Designing a minibinder against an HPr family protein

The target is an HPr family phosphocarrier protein from Haloferacales.

Target sequence: MERVVTVVPEDGLHARPAAKFVETAGEYEARVTVEPVDESRPAVAADSMLAVTGLGIKGGNSVKLVADGDDAEAVLDALEAVLTETVDESQ

Starting binder sequence: SESVSKTVKDFDDFAKELRKIAKKHPSFREFAELLLKDIKEEGPKKVDLRVPQRDRYGDYDLDYNLRIVIEDGEITINFEAIRKKQ

Folding the sequences together gives this model.
Amino acid sequence: MERVVTVVPEDGLHARPAAKFVETAGEYEARVTVEPVDESRPAVAADSMLAVTGLGIKGGNSVKLVADGDDAEAVLDALEAVLTETVDESQ
Amino acid sequence: SESVSKTVKDFDDFAKELRKIAKKHPSFREFAELLLKDIKEEGPKKVDLRVPQRDRYGDYDLDYNLRIVIEDGEITINFEAIRKKQ
């Protein structure tokens, strides 16, 4: 299952939002990869802090999320929420 | 402003220095522990990682830049915290 998401926070995936993204990806059973849409970098595991931070994703960039597993739609929904707004205060 | 530049040769010294930064700058606490878990589990590799962060405090921002370079058995940490008036 694939989903393209445009990163909304102007500063992109800096330390705090990247940590939330990686933690969220690790809460689900599906395997998730993240890849810049412009293919500037290869797809990486979404639950790896080193790999995700290494992509250098900025606000306004689009990424492709690929999820494989029974909870694939749920994890893609959760990760899209992280990428499109600040999640520090989510319920 | 704050600036840290250190080169260390083993993971324990790297973890100590990164945790010192995270203790002083809470926005890096979760990042630091997730990164240390990931690097420790995969072992040494060639890395050049740039990690920005911005914290807002009303009439000023703290802009952080953390860079971690792993190459040839050495780990270099560069950290900068700059106060910017709004």

All structures and binding effects described here come from computer prediction, not from laboratory measurement.

1. Problem: If we swap in D61V, is the binder predicted to hold the target any differently? Solution: Yes, it loses much of its modelled hold. Binder D61 lies in strand 3 and has no steady target contact, yet with valine there the binder cannot be placed reliably. The contacts do not explain the loss. The starting design remains the current lead.

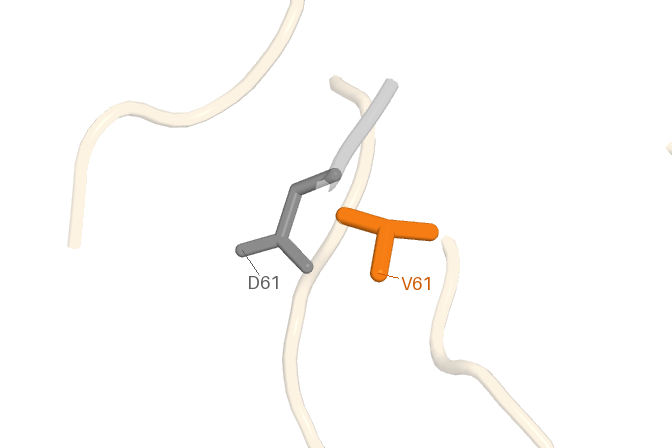
D61V is laid onto the earlier pose, with the old side chain gray and the new one orange; target residues, blue in close-ups, are too distant to appear. Dashes in these pictures mark polar contacts in a single prediction; only those that persist from model to model count as bonds in the text.

2. Problem: Does S27W reduce predicted binding? Solution: Yes, sharply. Binder S27, in helix 2, rests against target R16, and the tryptophan mutant has no dependable bound arrangement. A large ring may simply not fit where the small serine sits. The substitution is dropped.

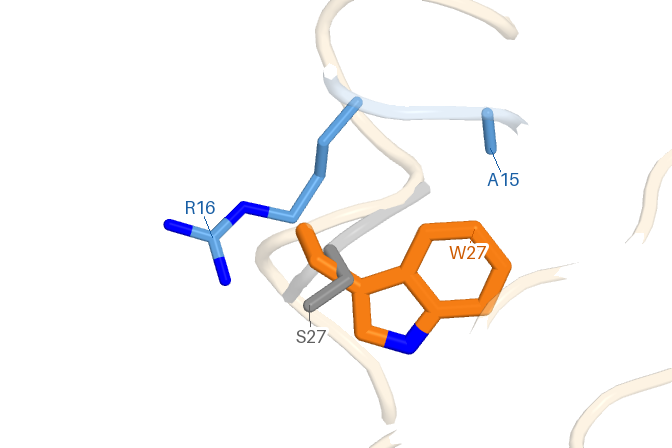
S27W is overlaid on the earlier pose beside target A15 and R16.

3. Problem: Is G58P a predicted upgrade over the current lead? Solution: No, it is a large downgrade. Binder G58 is a loop residue with no lasting target contact, and the mutant's position on the target is uncertain. Proline restricts a backbone that glycine leaves flexible, but no lost contact accounts for the result. The current lead stands.

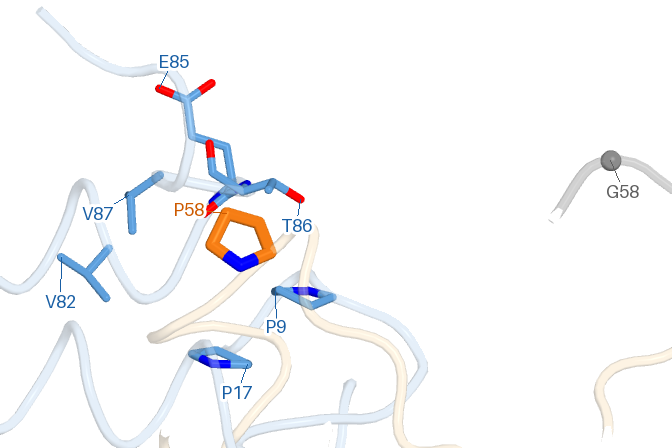
G58P is laid onto the earlier pose, with target P9, P17, V82, E85, T86 and V87.

4. Problem: Is F28L/E30I/P52S/R54Q bad news for binding? Solution: Yes, predicted binding suffers badly. In the current lead's helix 2, F28 touches target A15, and E30 sits near the like-charged target E23. In strand 2, binder P52 lies against target H14 and shares a backbone hydrogen bond with target A15, while binder R54 forms a salt bridge with target D11. The mutant finds no convincing placement. Lost packing and charge pairing could both contribute, but no single substitution can be blamed, and none is kept.

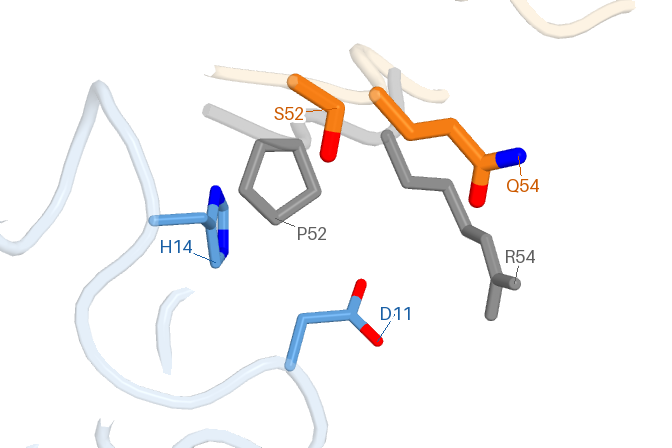
P52S and R54Q are shown with target D11 and H14.

5. Problem: With A22G/E30R/G58P/D61V, does the binder hold the target any differently? Solution: Yes, it is predicted to hold on better. In helix 2, binder E30 puts a negative charge near target E23, whereas R30 lies against that glutamate and forms a salt bridge. Binder positions 22 (helix 1), 58 (loop) and 61 (strand 3) have no steady target contact before or after. Elsewhere, binder S27 gains a hydrogen bond to target R16, binder R56 replaces R54 as the salt-bridge partner of target D11, and binder Q53 loses its hydrogen bond to target H14. Turning repulsion into attraction is a plausible cause of the gain, though E30R is not tested alone. The contacts do not explain why G58P and D61V, each harmful alone, are tolerated here. All four substitutions enter the current lead.

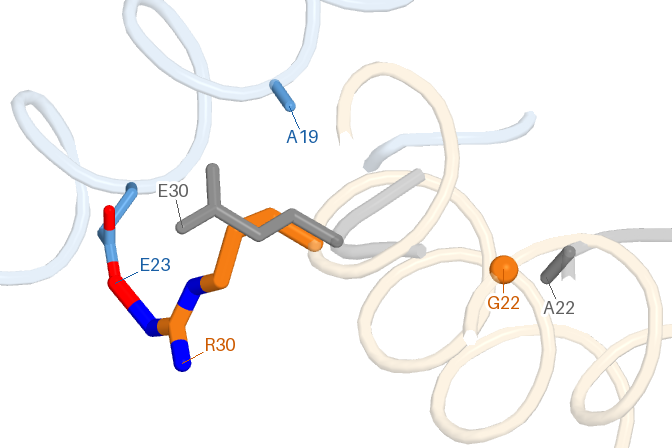
E30R and A22G are shown with target A19 and E23.

6. Problem: Does N78D reduce binding to the target? Solution: Yes, computed binding falls steeply. Binder N78, in strand 4, makes no regular contact with the target, and the mutant has no trustworthy docked position. Aspartate adds a negative charge with little change in size, but the interface offers no explanation for the loss. N78 stays.

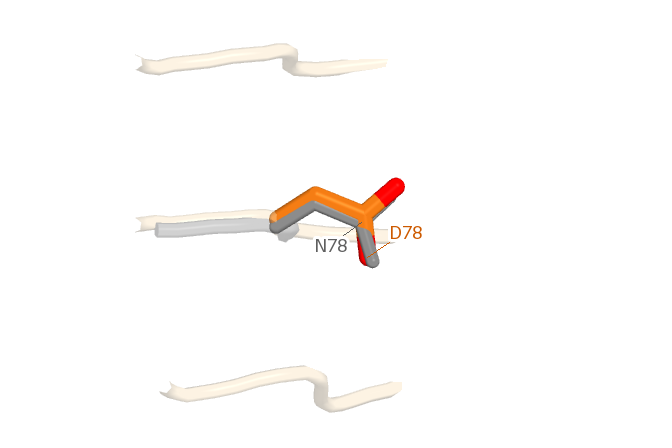
N78D is overlaid on the earlier pose, with no target residue near enough to draw.

7. Problem: Is S27T/R30K/F31M/R56H an upgrade over the current lead? Solution: No, it is a major downgrade in predicted binding. In helix 2, binder T27 keeps the hydrogen bond to target R16 but loses the packing. Binder K30 retains the salt bridge to target E23 and also touches target A19. Binder M31 meets target M49 but, unlike F31, misses target A15. In strand 2, binder R56 pairs with target E10 and D11, whereas the shorter, mostly neutral histidine only grazes D11. Binder Q53 regains its hydrogen bond to target H14. The lost salt bridges and packing probably outweigh the gains, although the effects cannot be separated. The mutant is set aside.

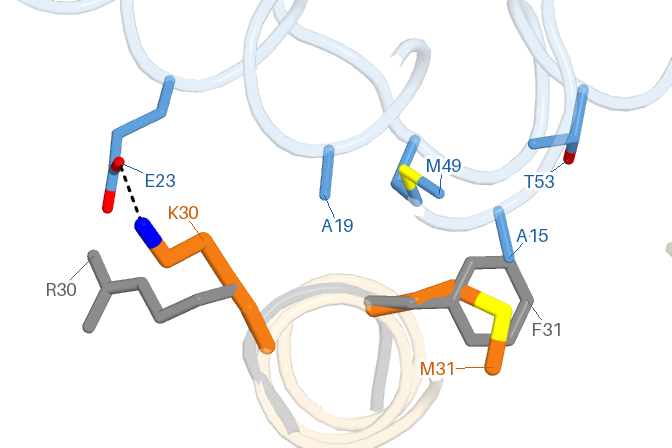
F31M and R30K are shown with target A15, A19, E23, M49 and T53.

8. Problem: Does F28L/F31L/L34F/P52I spell bad news for binding? Solution: Yes, modelled binding suffers greatly. In the current lead, F28, F31 and L34 of helix 2 together cover target A15, A19, V22 and M49, while binder P52 in strand 2 meets target H14 and the A15 backbone. No reliable complex emerges for the mutant. All four replacements are hydrophobic, which suggests that shape matters here as well as nonpolar character. The current lead is unchanged.

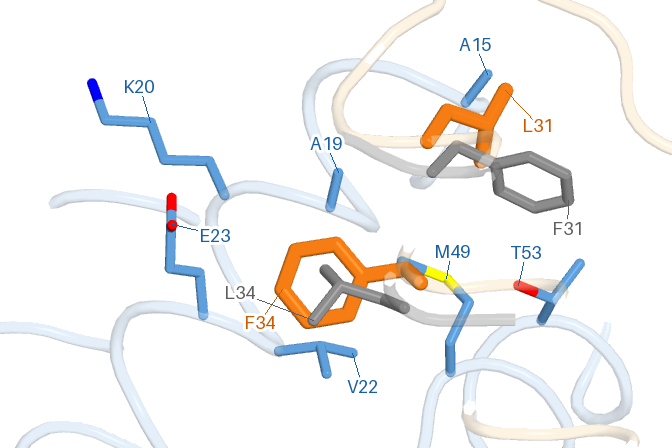
L34F and F31L are laid onto the earlier pose near target A15, A19, V22, E23 and M49.

9. Problem: If we swap in D38M/L49Y/Q53F/R56K, does the binder's hold change? Solution: Yes, it is expected to be far weaker. Binder D38, in helix 2, hydrogen-bonds to target S48 and the backbone of target M49 and L50. Along binder strand 2, L49 touches target L50 and T53, Q53 bonds to the backbone of target A15 and R16, and R56 pairs with target E10 and D11. The mutant's placement is unresolved. Methionine and phenylalanine cannot reproduce those polar side-chain bonds, which may be part of the cause. Nothing is carried forward.

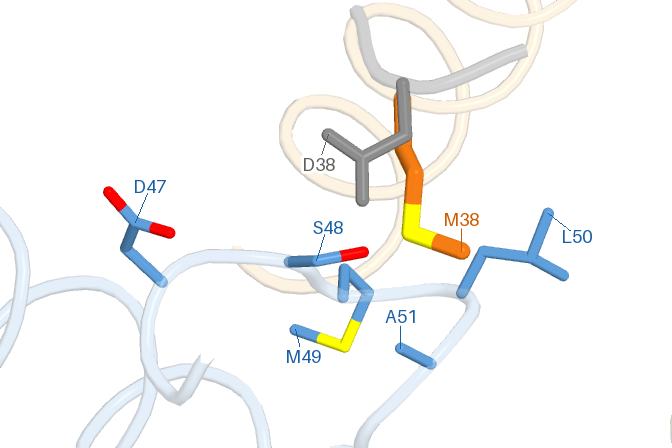
D38M is overlaid on the earlier pose beside target D47, S48, M49, L50 and A51.

10. Problem: Does L34F alone reduce binding? Solution: Yes, it greatly reduces predicted binding. Binder L34, in helix 2, nestles against target A19, V22 and M49. With phenylalanine there, no clear binding mode remains, so the site probably suits a branched aliphatic side chain better than a larger, rigid ring. This may also contribute to the loss in mutant 8. L34 is retained.

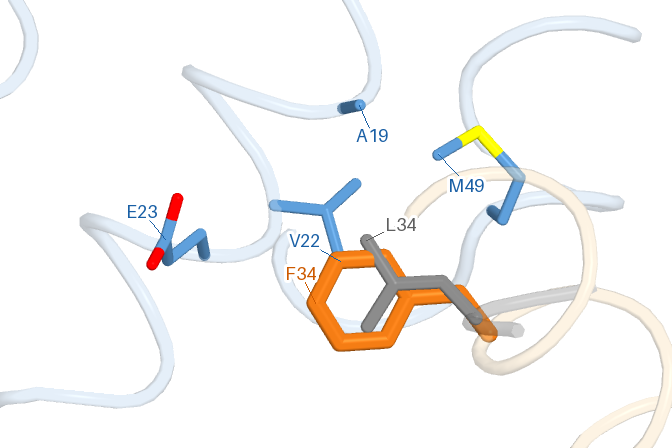
L34F is shown with target A19, V22, E23 and M49.

11. Problem: Is S3V an upgrade for binding? Solution: No, the prediction is a steep downgrade. Binder S3, in strand 1, has no persistent target contact, yet the valine mutant cannot be positioned with confidence. The contacts give no reason for this, and serine stays.

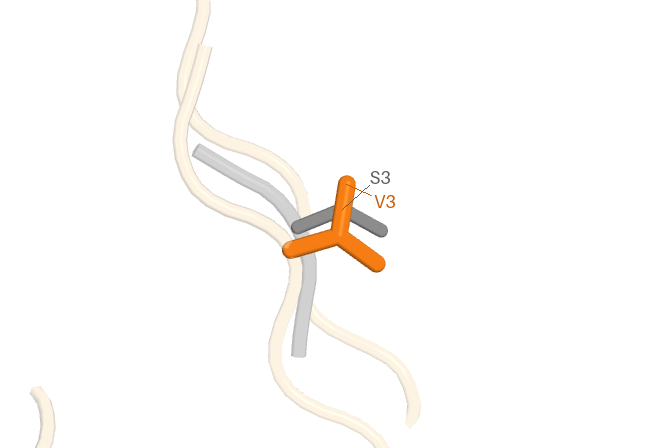
S3V is laid onto the earlier pose, with no target residue within drawing range.

12. Problem: Is D38E bad news for binding? Solution: No, it is good news: predicted binding rises. Like aspartate, binder E38 in helix 2 touches target S48 and hydrogen-bonds to it and to the backbone of target M49 and L50. It also rests against target L50. Elsewhere, binder R54 gains contact with target D11 and a backbone hydrogen bond to target H14. The extra methylene seems to add packing while keeping the carboxylate within reach of its partners. This mutant becomes the current lead.

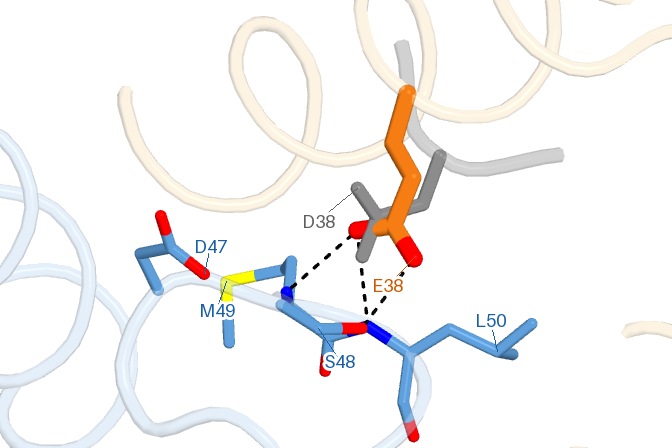
D38E is shown with target D47, S48, M49 and L50.

13. Problem: With S27Y/V51S/D55Y/R56H, does the binder hold on any differently? Solution: Yes, its computed hold weakens severely. In the current lead, S27 in helix 2 hydrogen-bonds to target R16, and D55 in strand 2 forms a salt bridge with the same arginine. Also in that strand, binder V51 touches target A15 and T53, and binder R56 pairs with target E10 and D11. The mutant has no well-defined place on the target. Crowding around target R16, lost charge pairs and reduced packing are all possible causes. The substitutions are discarded.

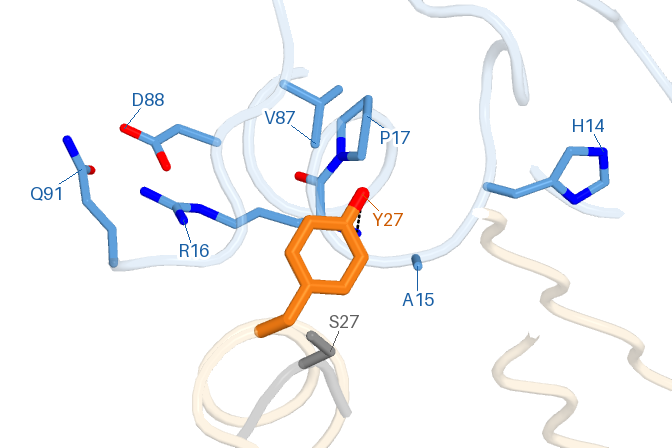
S27Y is shown with target H14, A15, R16, P17, V87, D88 and Q91.

14. Problem: Does E38D/P58G/V61Y/I82T reduce binding? Solution: Yes, by a large predicted margin. Binder D38 still bonds to target S48 and touches target S48 and L50, but the hydrogen bonds to the target backbone at M49 and L50 disappear. Binder R54 stops packing against target D11, while binder L35 gains contact with target M49. Binder positions 58, 61 and 82 (strand 4) have no steady target contact in either design. Undoing D38E probably contributes, but aspartate makes those backbone bonds in an earlier lead, so the other substitutions may matter too. The current lead stands.

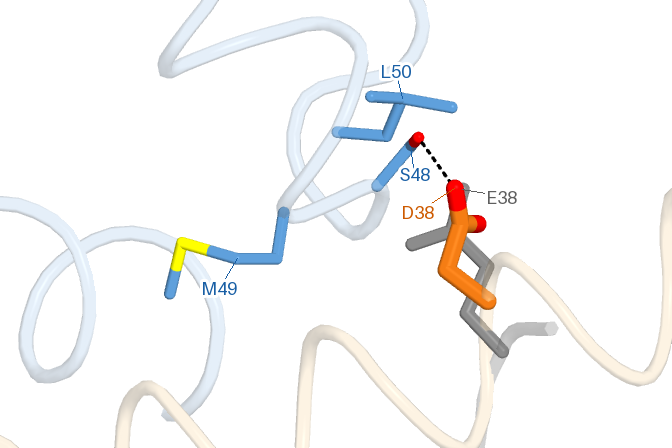
E38D is shown with target S48, M49 and L50.

15. Problem: Is R54S an upgrade over the current lead? Solution: No, it is a large downgrade in modelled binding. Binder R54, in strand 2, lies against target D11 and makes a backbone hydrogen bond to target H14, whereas serine hardly reaches either. The long, positive side chain appears useful beside this acidic loop even without a steady salt bridge. R54 is kept.

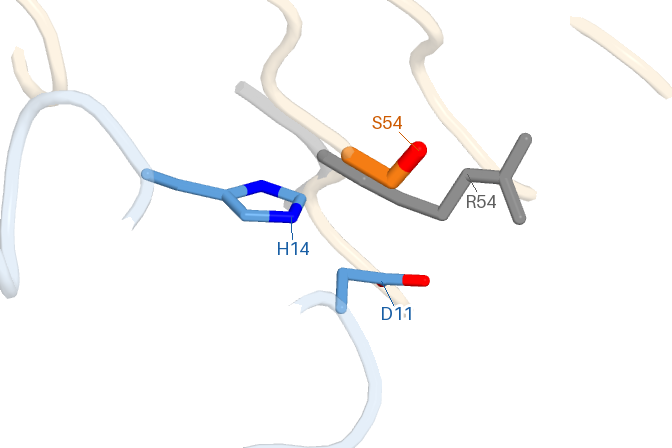
R54S is shown with target D11 and H14.

16. Problem: Is L49Y/V51Q/P52V/R56N bad news for binding? Solution: Yes, predicted binding suffers heavily. All four sites lie in binder strand 2. In the current lead, L49 and V51 together cover target A15, L50 and T53, P52 meets target H14 and the A15 backbone, and R56 pairs with target E10 and D11. The mutant yields no credible bound structure. Altered packing and the lost positive charge may both matter, but their shares are unknown. The mutant is not kept.

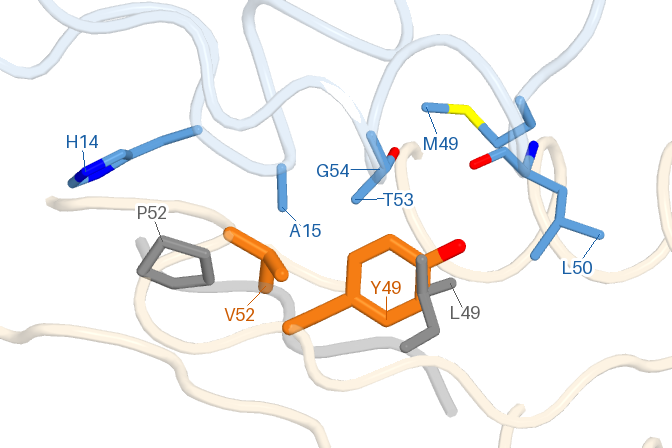
L49Y and P52V are laid onto the earlier pose with target H14, A15, M49, L50, T53 and G54.

The best design overall is mutant 12, which carries A22G/E30R/D38E/G58P/D61V. It is predicted to bind far better than the start, with moderate confidence in its modelled interface.

Final binder sequence: SESVSKTVKDFDDFAKELRKIGKKHPSFRRFAELLLKEIKEEGPKKVDLRVPQRDRYPDYVLDYNLRIVIEDGEITINFEAIRKKQ

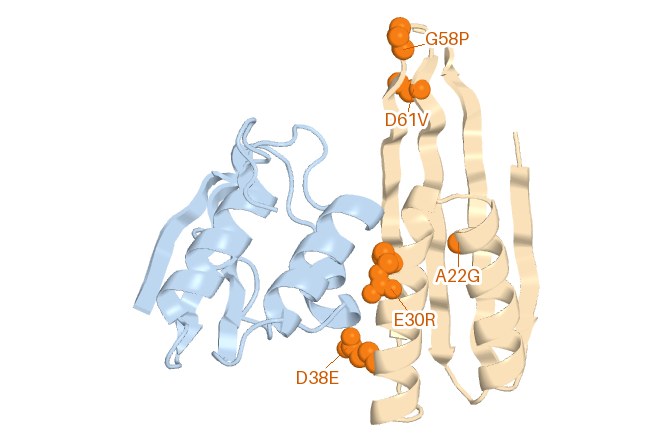
The final complex shows the target in pale blue and the binder in pale orange, with side chains that differ from the start as orange spheres.

The predictions favor a binder that meets this target through helix 2 and strand 2. Hydrophobic binder residues F28, F31, L34, L35, V47, L49 and V51 cover target A15, A19, V22, M49, L50 and T53, while binder P52 and Q53 lie against target H14 and bond to the neighbouring backbone. At binder position 38, glutamate is preferred to aspartate for engaging target S48, M49 and L50.

Around this core, the predictions favor complementary charges: binder R30 opposite target E23, binder D55 opposite target R16, and binder R54 and R56 by the acidic target loop at E10 and D11. Of these, only R54 is tested alone. They also favor a small polar residue at binder position 27. Avoid bulky aromatics at binder positions 27 and 34, and avoid trimming R54 to serine. Check substitutions outside the interface too, since several sharply lower predicted binding and their effects can depend on what changes with them.